Side-chain swaps in a minibinder against the ascorbate-specific PTS system EIIA component

A tyrosine at the end of a helix marked the site studied on the target, the ascorbate-specific PTS system EIIA component from Eubacteriales. The site also took in loops rich in aromatic residues and a helix that mixed hydrophobic and acidic side chains. All structures and binding outcomes described here were computed, not measured.

Target sequence: MKLDFLKKLYEEDLLSVEESFDTWQDAVKASILPMVNKKMVTPAYGDEILKSVDEYGLYIFLCPHICMPHCKAFSEVMQSGACLMKVNQPVYPIPDDPSTFAELFFAIAGTDADHHLDCVQDFMEILDDEETVEALLQVQSMEDLKQLIYGGK

Starting binder sequence: MASFLKKLLEILKSANFSDEEEAEEFVEKIVEEFSSDLSDFSSTLRENVRDFIFYIYVLLLNR

Predicted starting complex, target first:
């Protein structure tokens, strides 16, 4: 399991757990808030992601259960990084097509194309670890997340 | 499933993209190359992956 990575995000206040969202747009905006709070991105970064989806399609919904909010708005990024939000009720961006949905929102931000791509690669390493993904999907509270990161031996 | 995305990113990072007009041809070539990895995806999810490849192409074109 990729516990060291999750522990780092936890200790830097880059993890969150939410119950549900009315829209996928609200979920995307909520997913980047930890980076806004830490001044890693501007408050406009979430809206820039939504504009990017309007231009390019739902490219952020790559796999069942998974969304990776990101875009090319480099001027809105002060520090490259990532944050992770678990949502207990799945988010469906297409009302009549349940095959696209997400419970894990792994938001990334890069200061330029190379740093952006490095963050995408780091996320792909996490996504490839099926044990870590399965454990994250079972989380329903910050307490569950603490137990996952610190509770095992 | 995600392992093909890692291979995809390695290909994209090593490639030299100079022409946005070639993006659609590139996307179709990559989708065909990974067709077995995508065989269990719905048509909607496959469209999302196509859009991601195109997005990364454009991201790297301006690097």
């Amino acid at each position: 399991m990729k516990l060291d990575f999750l522990k780092k995000l936890y200790e830097e206040d880059l993890l969150s757990v939410e119950e549900s969202f009315d829209t996928w747009q609200d979920a995307v905006k909520a997913s980047i808030l930890p980076m806004v709070n830490k001044k890693m991105v501007t408050p406009a970064y979430g809206d820039e992601i939504l504009k990017s989806v309007d231009e390019y399609g739902l490219y952020i919904f790559l796999c069942p259960h998974i969304c990776m909010p990101h875009c090319k708005a480099f001027s809105e990024v002060m520090q490259s990084g990532a944050c992770l939000m678990k949502v207990n009720q799945p988010v469906y961006p297409i009302p009549d097509d349940p095959s696209t949905f997400a419970e894990l929102f792994f938001a990334i931000a890069g200061t330029d194309a190379d740093h952006h791509l490095d963050c995408v690669q780091d996320f792909m390493e996490i996504l490839d670890d099926e044990e870590t993904v399965e454990a994250l999907l079972q989380v329903q509270s910050m307490e569950d997340l603490k137990q996952l990161i610190y509770g095992g031996k | 499933m995600a392992s093909f995305l890692k291979k995809l990113l390695e290909i994209l990072k090593s490639a030299n993209f100079s022409d946005e007009e070639e993006a659609e041809e590139f996307v179709e070539k990559i989708v065909e190359e990974f067709s077995s990895d995508l065989s269990d995806f719905s048509s909607t999810l496959r469209e999302n992956v196509r859009d991601f490849i195109f997005y990364i192409y454009v991201l790297l074109l301006n690097r």

The 63-residue binder met the target mainly through its first and third helices. Each design was built on the best one so far, called the current lead, and compared with it.

The Lys6→Ser + Tyr55→Phe design was predicted to bind the target better than the starting binder. On the first helix, Lys6 had formed salt bridges with target Glu125 and Asp128, whereas serine only grazed the surface. On the third helix, Phe55 still lay against target Tyr56, Tyr59, His70 and Cys71 but lacked the tyrosine's hydrogen bonds to His116 and the Lys72 backbone. Binder Phe4 and Leu5 also reached target Cys63. The lost polar contacts appeared dispensable, although neither swap could be credited alone. Both were carried forward.

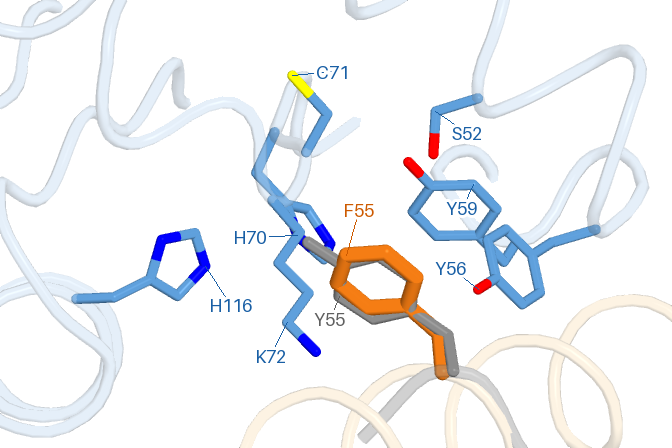
Tyr55→Phe, with the old side chain in gray, the new one in orange, and target residues including Tyr56, Tyr59, His70 and His116 in blue. Here and below, any dashes link polar atoms that lie close in one sampled model; the discussion ignores those that don't recur across predictions.

In the model, Ser3→His + Leu45→Trp + Leu60→Phe rendered the binder far less sticky toward the target. His3 hardly touched the target, but both third-helix rings extended their reach: Trp45 added target Phe61, Leu62, Cys63 and a hydrogen bond to the Ser99 backbone, and Phe60 added Ala113 and Asp114. Meanwhile, the first helix lost packing against target Cys63 and Gln121. The added bulk may have shifted the binder, though no single swap could be blamed. The design was set aside.

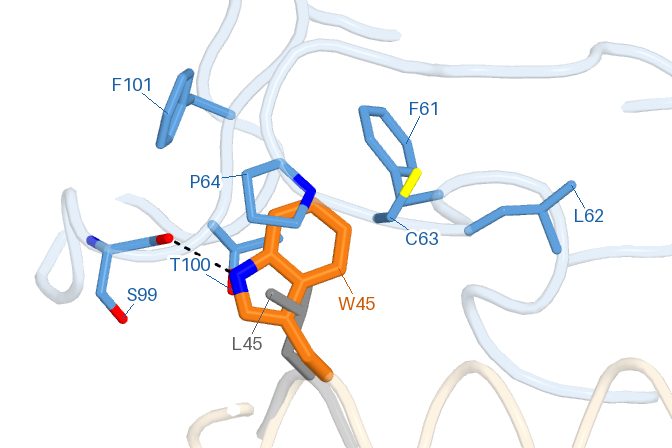
Leu45→Trp beside target Phe61, Leu62, Cys63, Pro64 and Thr100.

Against the target, the Thr44→Val design was computed to perform about on par with the current lead. Early in the third helix, Thr44 had hydrogen-bonded to target Asp97. Valine, similar in shape but without a hydroxyl, simply rested against that residue, suggesting that the bond contributed little. Threonine stayed.

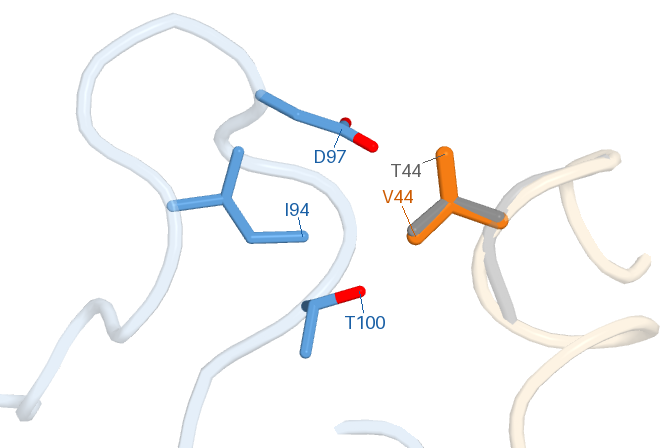
Thr44→Val with target Ile94, Asp97 and Thr100.

The next change was Phe52→Leu + Phe55→Arg, and the predicted outcome for binding was a steep decline. Phe52 had packed against target Tyr59, Leu62 and His70, next to Phe55 on the same largely aromatic patch. The altered binder could not be placed reliably, so its contacts were unknown. Shrinking one ring to an aliphatic group while replacing the other with a charge plausibly disrupted the center of the interface. Both phenylalanines were retained.

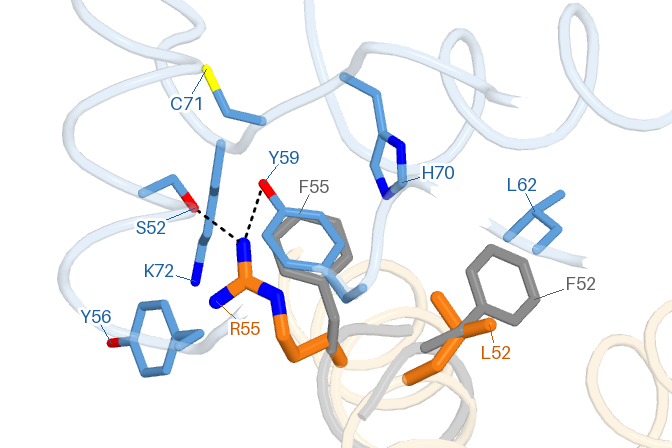
Phe52→Leu + Phe55→Arg with target Tyr56, Tyr59, Leu62 and His70.

Leu45→Tyr was expected to leave the binder better able to bind. Leucine had reached only target Pro64 and Thr100, while tyrosine also covered Phe61, Leu62 and Cys63 and hydrogen-bonded to the Phe101 backbone. A flat ring with a polar tip seemed to suit these loops, which offered both nonpolar surface and accessible backbone. Binder Phe4 and Leu5 lost target Cys63, as in the tryptophan design, so that loss alone was unlikely to explain the earlier decline. This design became the current lead.

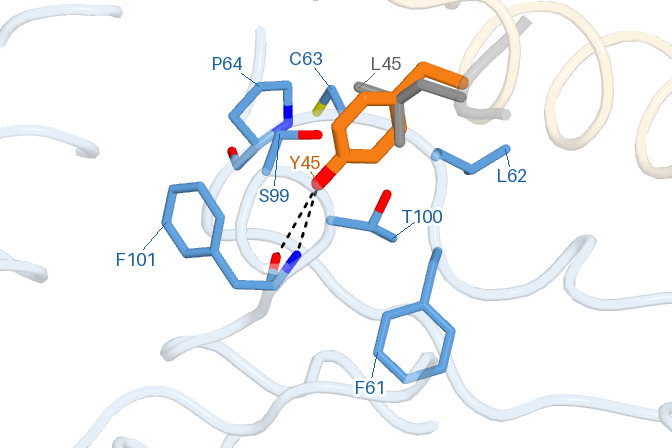
Leu45→Tyr among target Phe61, Leu62, Pro64, Thr100 and Phe101.

Lys13→Asp + Val58→Asp + Asn62→Glu weakened the binder's modelled hold on the target. Lys13, on the first helix, had engaged target Leu117, Asp118 and Gln121, and the short, acidic aspartate kept none of these contacts. Near the C terminus, Asp58 hydrogen-bonded to target Tyr56 and Glu62 paired with target Lys72, while binder Phe54 came away from Tyr56. The new polar contacts may not have repaid the lost packing or the cost of drawing charges out of water. None of the swaps was kept.

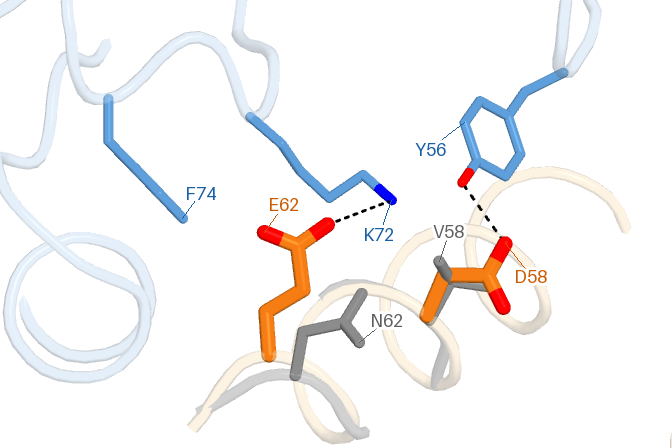
Val58→Asp + Asn62→Glu near target Tyr56, Lys72 and Phe74.

The Ala2→Leu + Phe54→Tyr design roughly matched the current lead in predicted binding. Leu2, at the start of the first helix, kept target Leu127 and added Cys63. On the third helix, Tyr54 leaned on target Tyr56 as phenylalanine had, with no hydrogen bond to the target. The extra atoms apparently offered little, and the lead was unchanged.

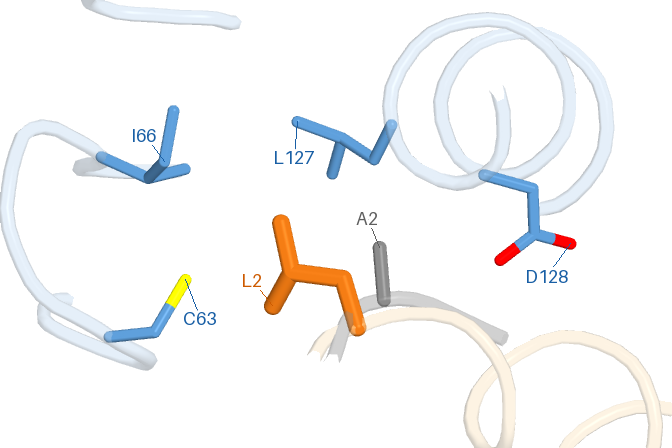
Ala2→Leu with target Cys63, Ile66, Leu127 and Asp128.

With the swap Met1→Tyr, computed binding declined. The N-terminal methionine had packed against target Cys63, whereas tyrosine merely brushed Pro64 and His65. The salt bridge from binder Lys13 to target Asp118 also disappeared. A flexible chain may have fitted this edge better than a rigid ring, and methionine remained.

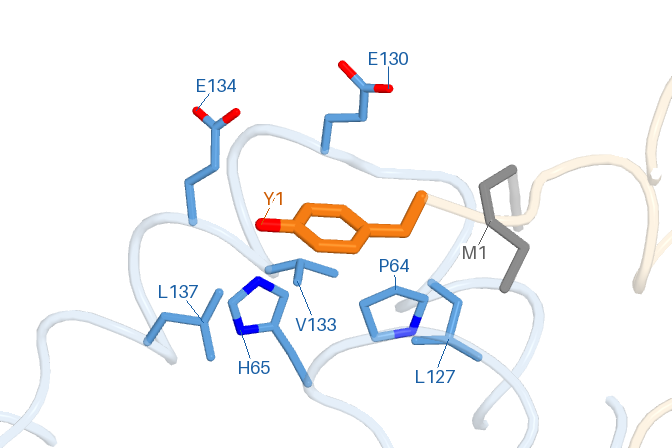
Met1→Tyr with target residues including Pro64, His65 and Leu127.

The Asp51→Asn + Phe54→Tyr design was predicted to bind about as well as the current lead. In the middle of the third helix, Asn51 preserved the aspartate's packing against target Tyr56 and Tyr59 and added a hydrogen bond to the Tyr56 backbone. Tyr54 stayed on that same target tyrosine, but binder Val58 lost contact with it, perhaps offsetting the gain. Neither swap was adopted.

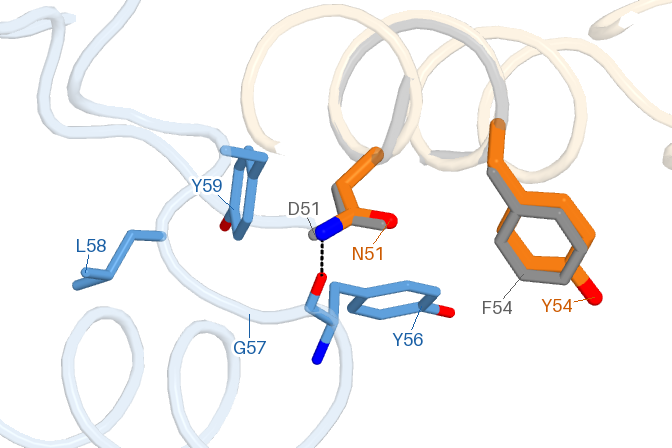
Asp51→Asn + Phe54→Tyr beside target Tyr56, Gly57, Leu58 and Tyr59.

The reversal Ser6→Lys made the modelled binder neither appreciably more nor less sticky. Serine had by then acquired a hydrogen bond to target Asp128, and lysine restored the salt bridges to Glu125 and Asp128. Exposed charge pairs often yield little because water competes for them. The result hinted that Phe55 had supplied the first design's gain, although the background had since changed. Serine was retained.

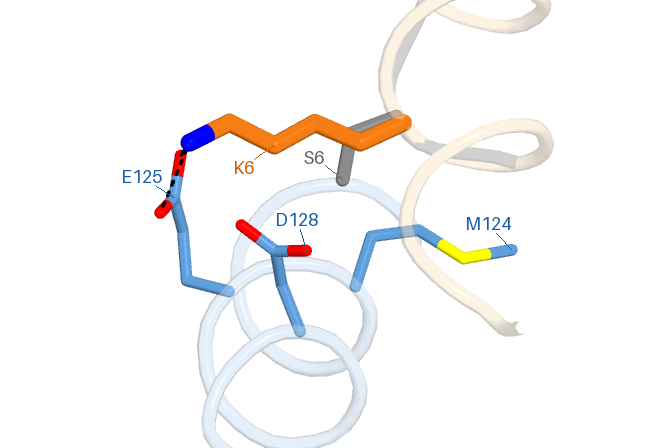
Ser6→Lys with target Met124, Glu125 and Asp128.

The Ser3→Lys design performed worse than the current lead in predicted binding. This first-helix position hydrogen-bonded to target Asp128 through its own backbone with either side chain, so the contacts did not explain the decline. The lead stood.

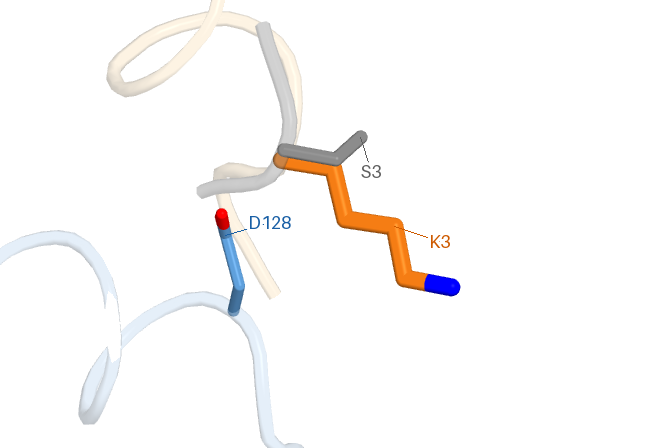
Ser3→Lys beside target Asp128.

The binder next received Ser3→Lys + Glu10→Asp + Phe41→Leu, and predicted binding improved. Position 3 lost its backbone bond to target Asp128, and position 10, also on the first helix, had no lasting target contact before or after. In the loop preceding the third helix, Phe41 had packed against target Cys63, while leucine only skimmed Leu62 and Cys63. Elsewhere, binder Ala2 gained target Asp128 and binder Arg63 gained Ala113, while binder Ile56 left Leu117. These shifts did not clearly account for the improvement. Since Lys3 alone had been unfavorable, the benefit presumably came from the other swaps or from the combination. All three entered the current lead.

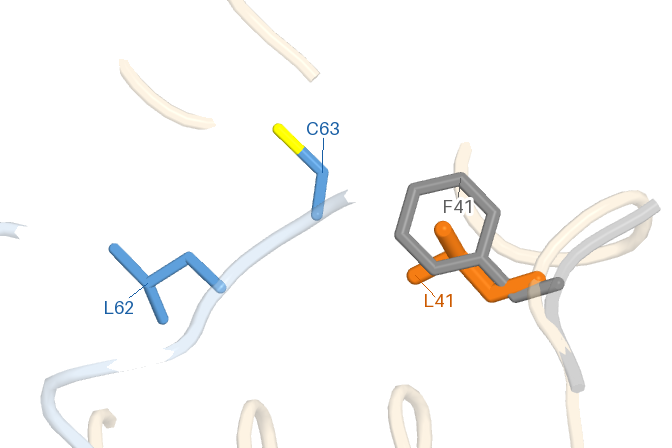
Phe41→Leu with target Leu62 and Cys63.

Leu59→Ala was predicted to leave the binder far less able to bind. Late in the third helix, leucine had nestled among target Lys72, Phe74, Ala113 and His116. Alanine instead touched Tyr56 and bonded to Lys72 through its own backbone. Binder Leu60 took up much of the vacated surface, while Asp51 and Val58 lost target Tyr56. This suggested that a methyl group could not fill the pocket and that the helix had shifted in response. Leucine was kept.

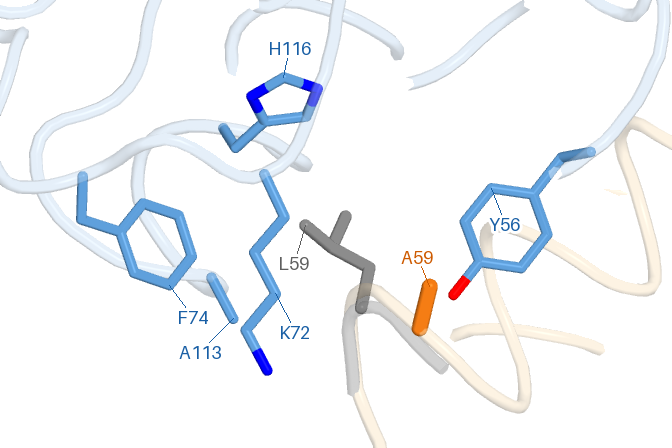
Leu59→Ala among target Tyr56, Lys72, Phe74, Ala113 and His116.

Glu22→Gln + Asp51→Asn + Phe54→Tyr rendered the binder less sticky in the model. Position 22, on the second helix, made no stable target contact in either form. Asn51 again bonded to the backbone of target Tyr56, and Tyr54 again lay against that residue. Because this pair had earlier been neutral, Gln22 or the newer background may have been responsible, but the contacts offered no explanation. The design was dropped.

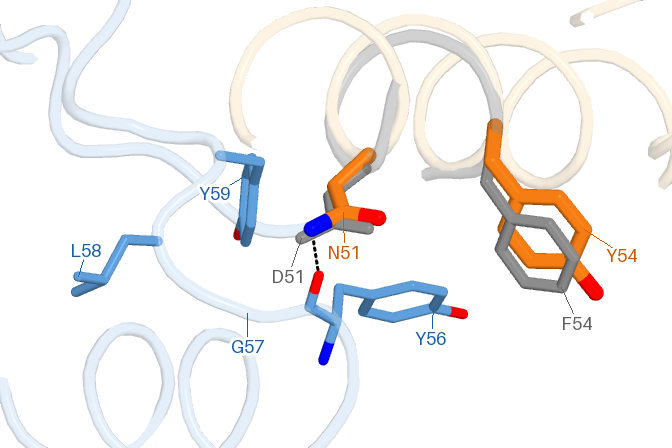
Asp51→Asn + Phe54→Tyr with the target segment from Tyr56 to Tyr59.

The Lys13→Gln design was computed to perform about level with the current lead. In that lead, Lys13 made only glancing contact with target Gln121, so there was probably little to lose when glutamine made no persistent contact. Lysine stayed.

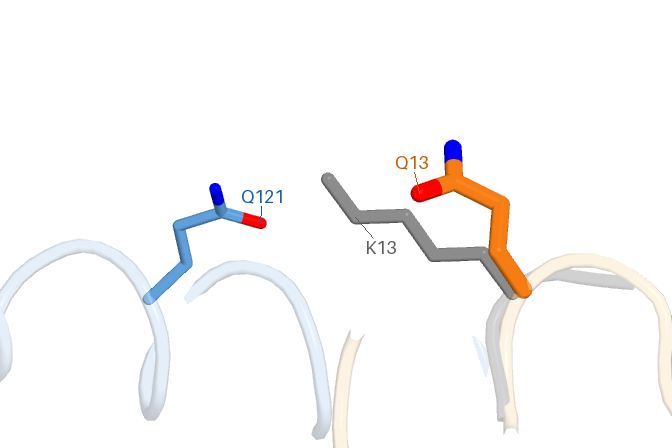
Lys13→Gln near target Gln121.

After the change Met1→Pro + Asp51→Asn, predicted binding declined. Methionine had covered target Leu62 and Cys63, while proline reached only Cys63. Along the first helix, Ala2 lost target Asp128 and Leu9 lost Gln121, although Ser6 gained a bond to Asp128. Asn51 once more bonded to the target Tyr56 backbone. Given the earlier result with Tyr1, losing methionine was a plausible cause, though it was not isolated here. Neither swap was kept.

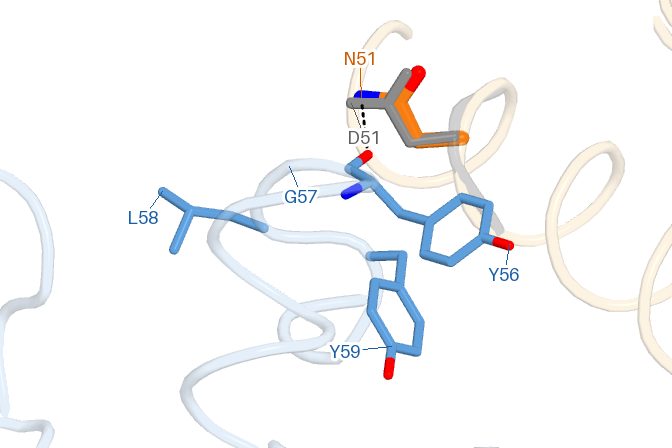
Asp51→Asn beside target Tyr56, Gly57, Leu58 and Tyr59.

The best design overall carried Ser3→Lys + Lys6→Ser + Glu10→Asp + Phe41→Leu + Leu45→Tyr + Tyr55→Phe. It was predicted to bind far better than the starting binder, and its interface was modelled with confidence.

Final binder sequence: MAKFLSKLLDILKSANFSDEEEAEEFVEKIVEEFSSDLSDLSSTYRENVRDFIFFIYVLLLNR

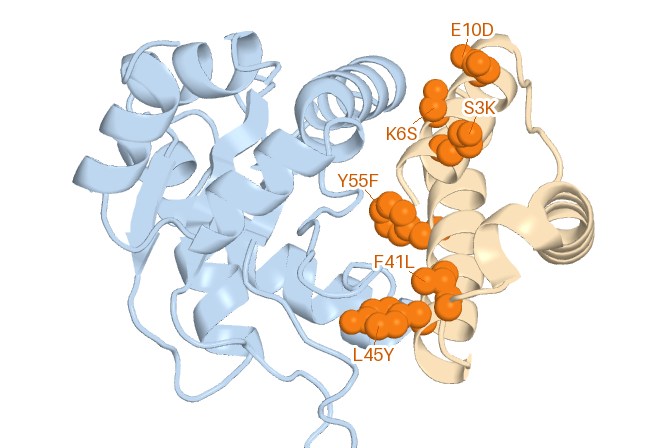
The final complex, with the target in pale blue, the binder in pale orange and the side chains that differ from the start as orange spheres.

Taken together, the predictions favored a binder anchored by well-fitted aromatic and aliphatic side chains along its third helix. Single swaps gave the clearest support to tyrosine at position 45, against the target loops around Phe61 and Thr100, and to leucine at position 59, in the pocket by target Phe74 and His116. Between them, combined swaps pointed to phenylalanines at positions 52 and 55, facing target Tyr59 and His70. A flexible methionine was preferred at position 1, and binder Ala2, Leu5, Leu9 and Leu12 provided a nonpolar face for the target helix running from Leu117 to Asp128.

The predictions disfavored shrinking Leu59, replacing the central phenylalanines with leucine and arginine, enlarging positions 3, 45 and 60 together, and introducing acids at 13, 58 and 62 together. Salt bridges from position 6 and hydrogen bonds from positions 44 and 51 brought no evident advantage, so predicted binding seemed to depend more on the fit of the anchors than on adding contacts around them.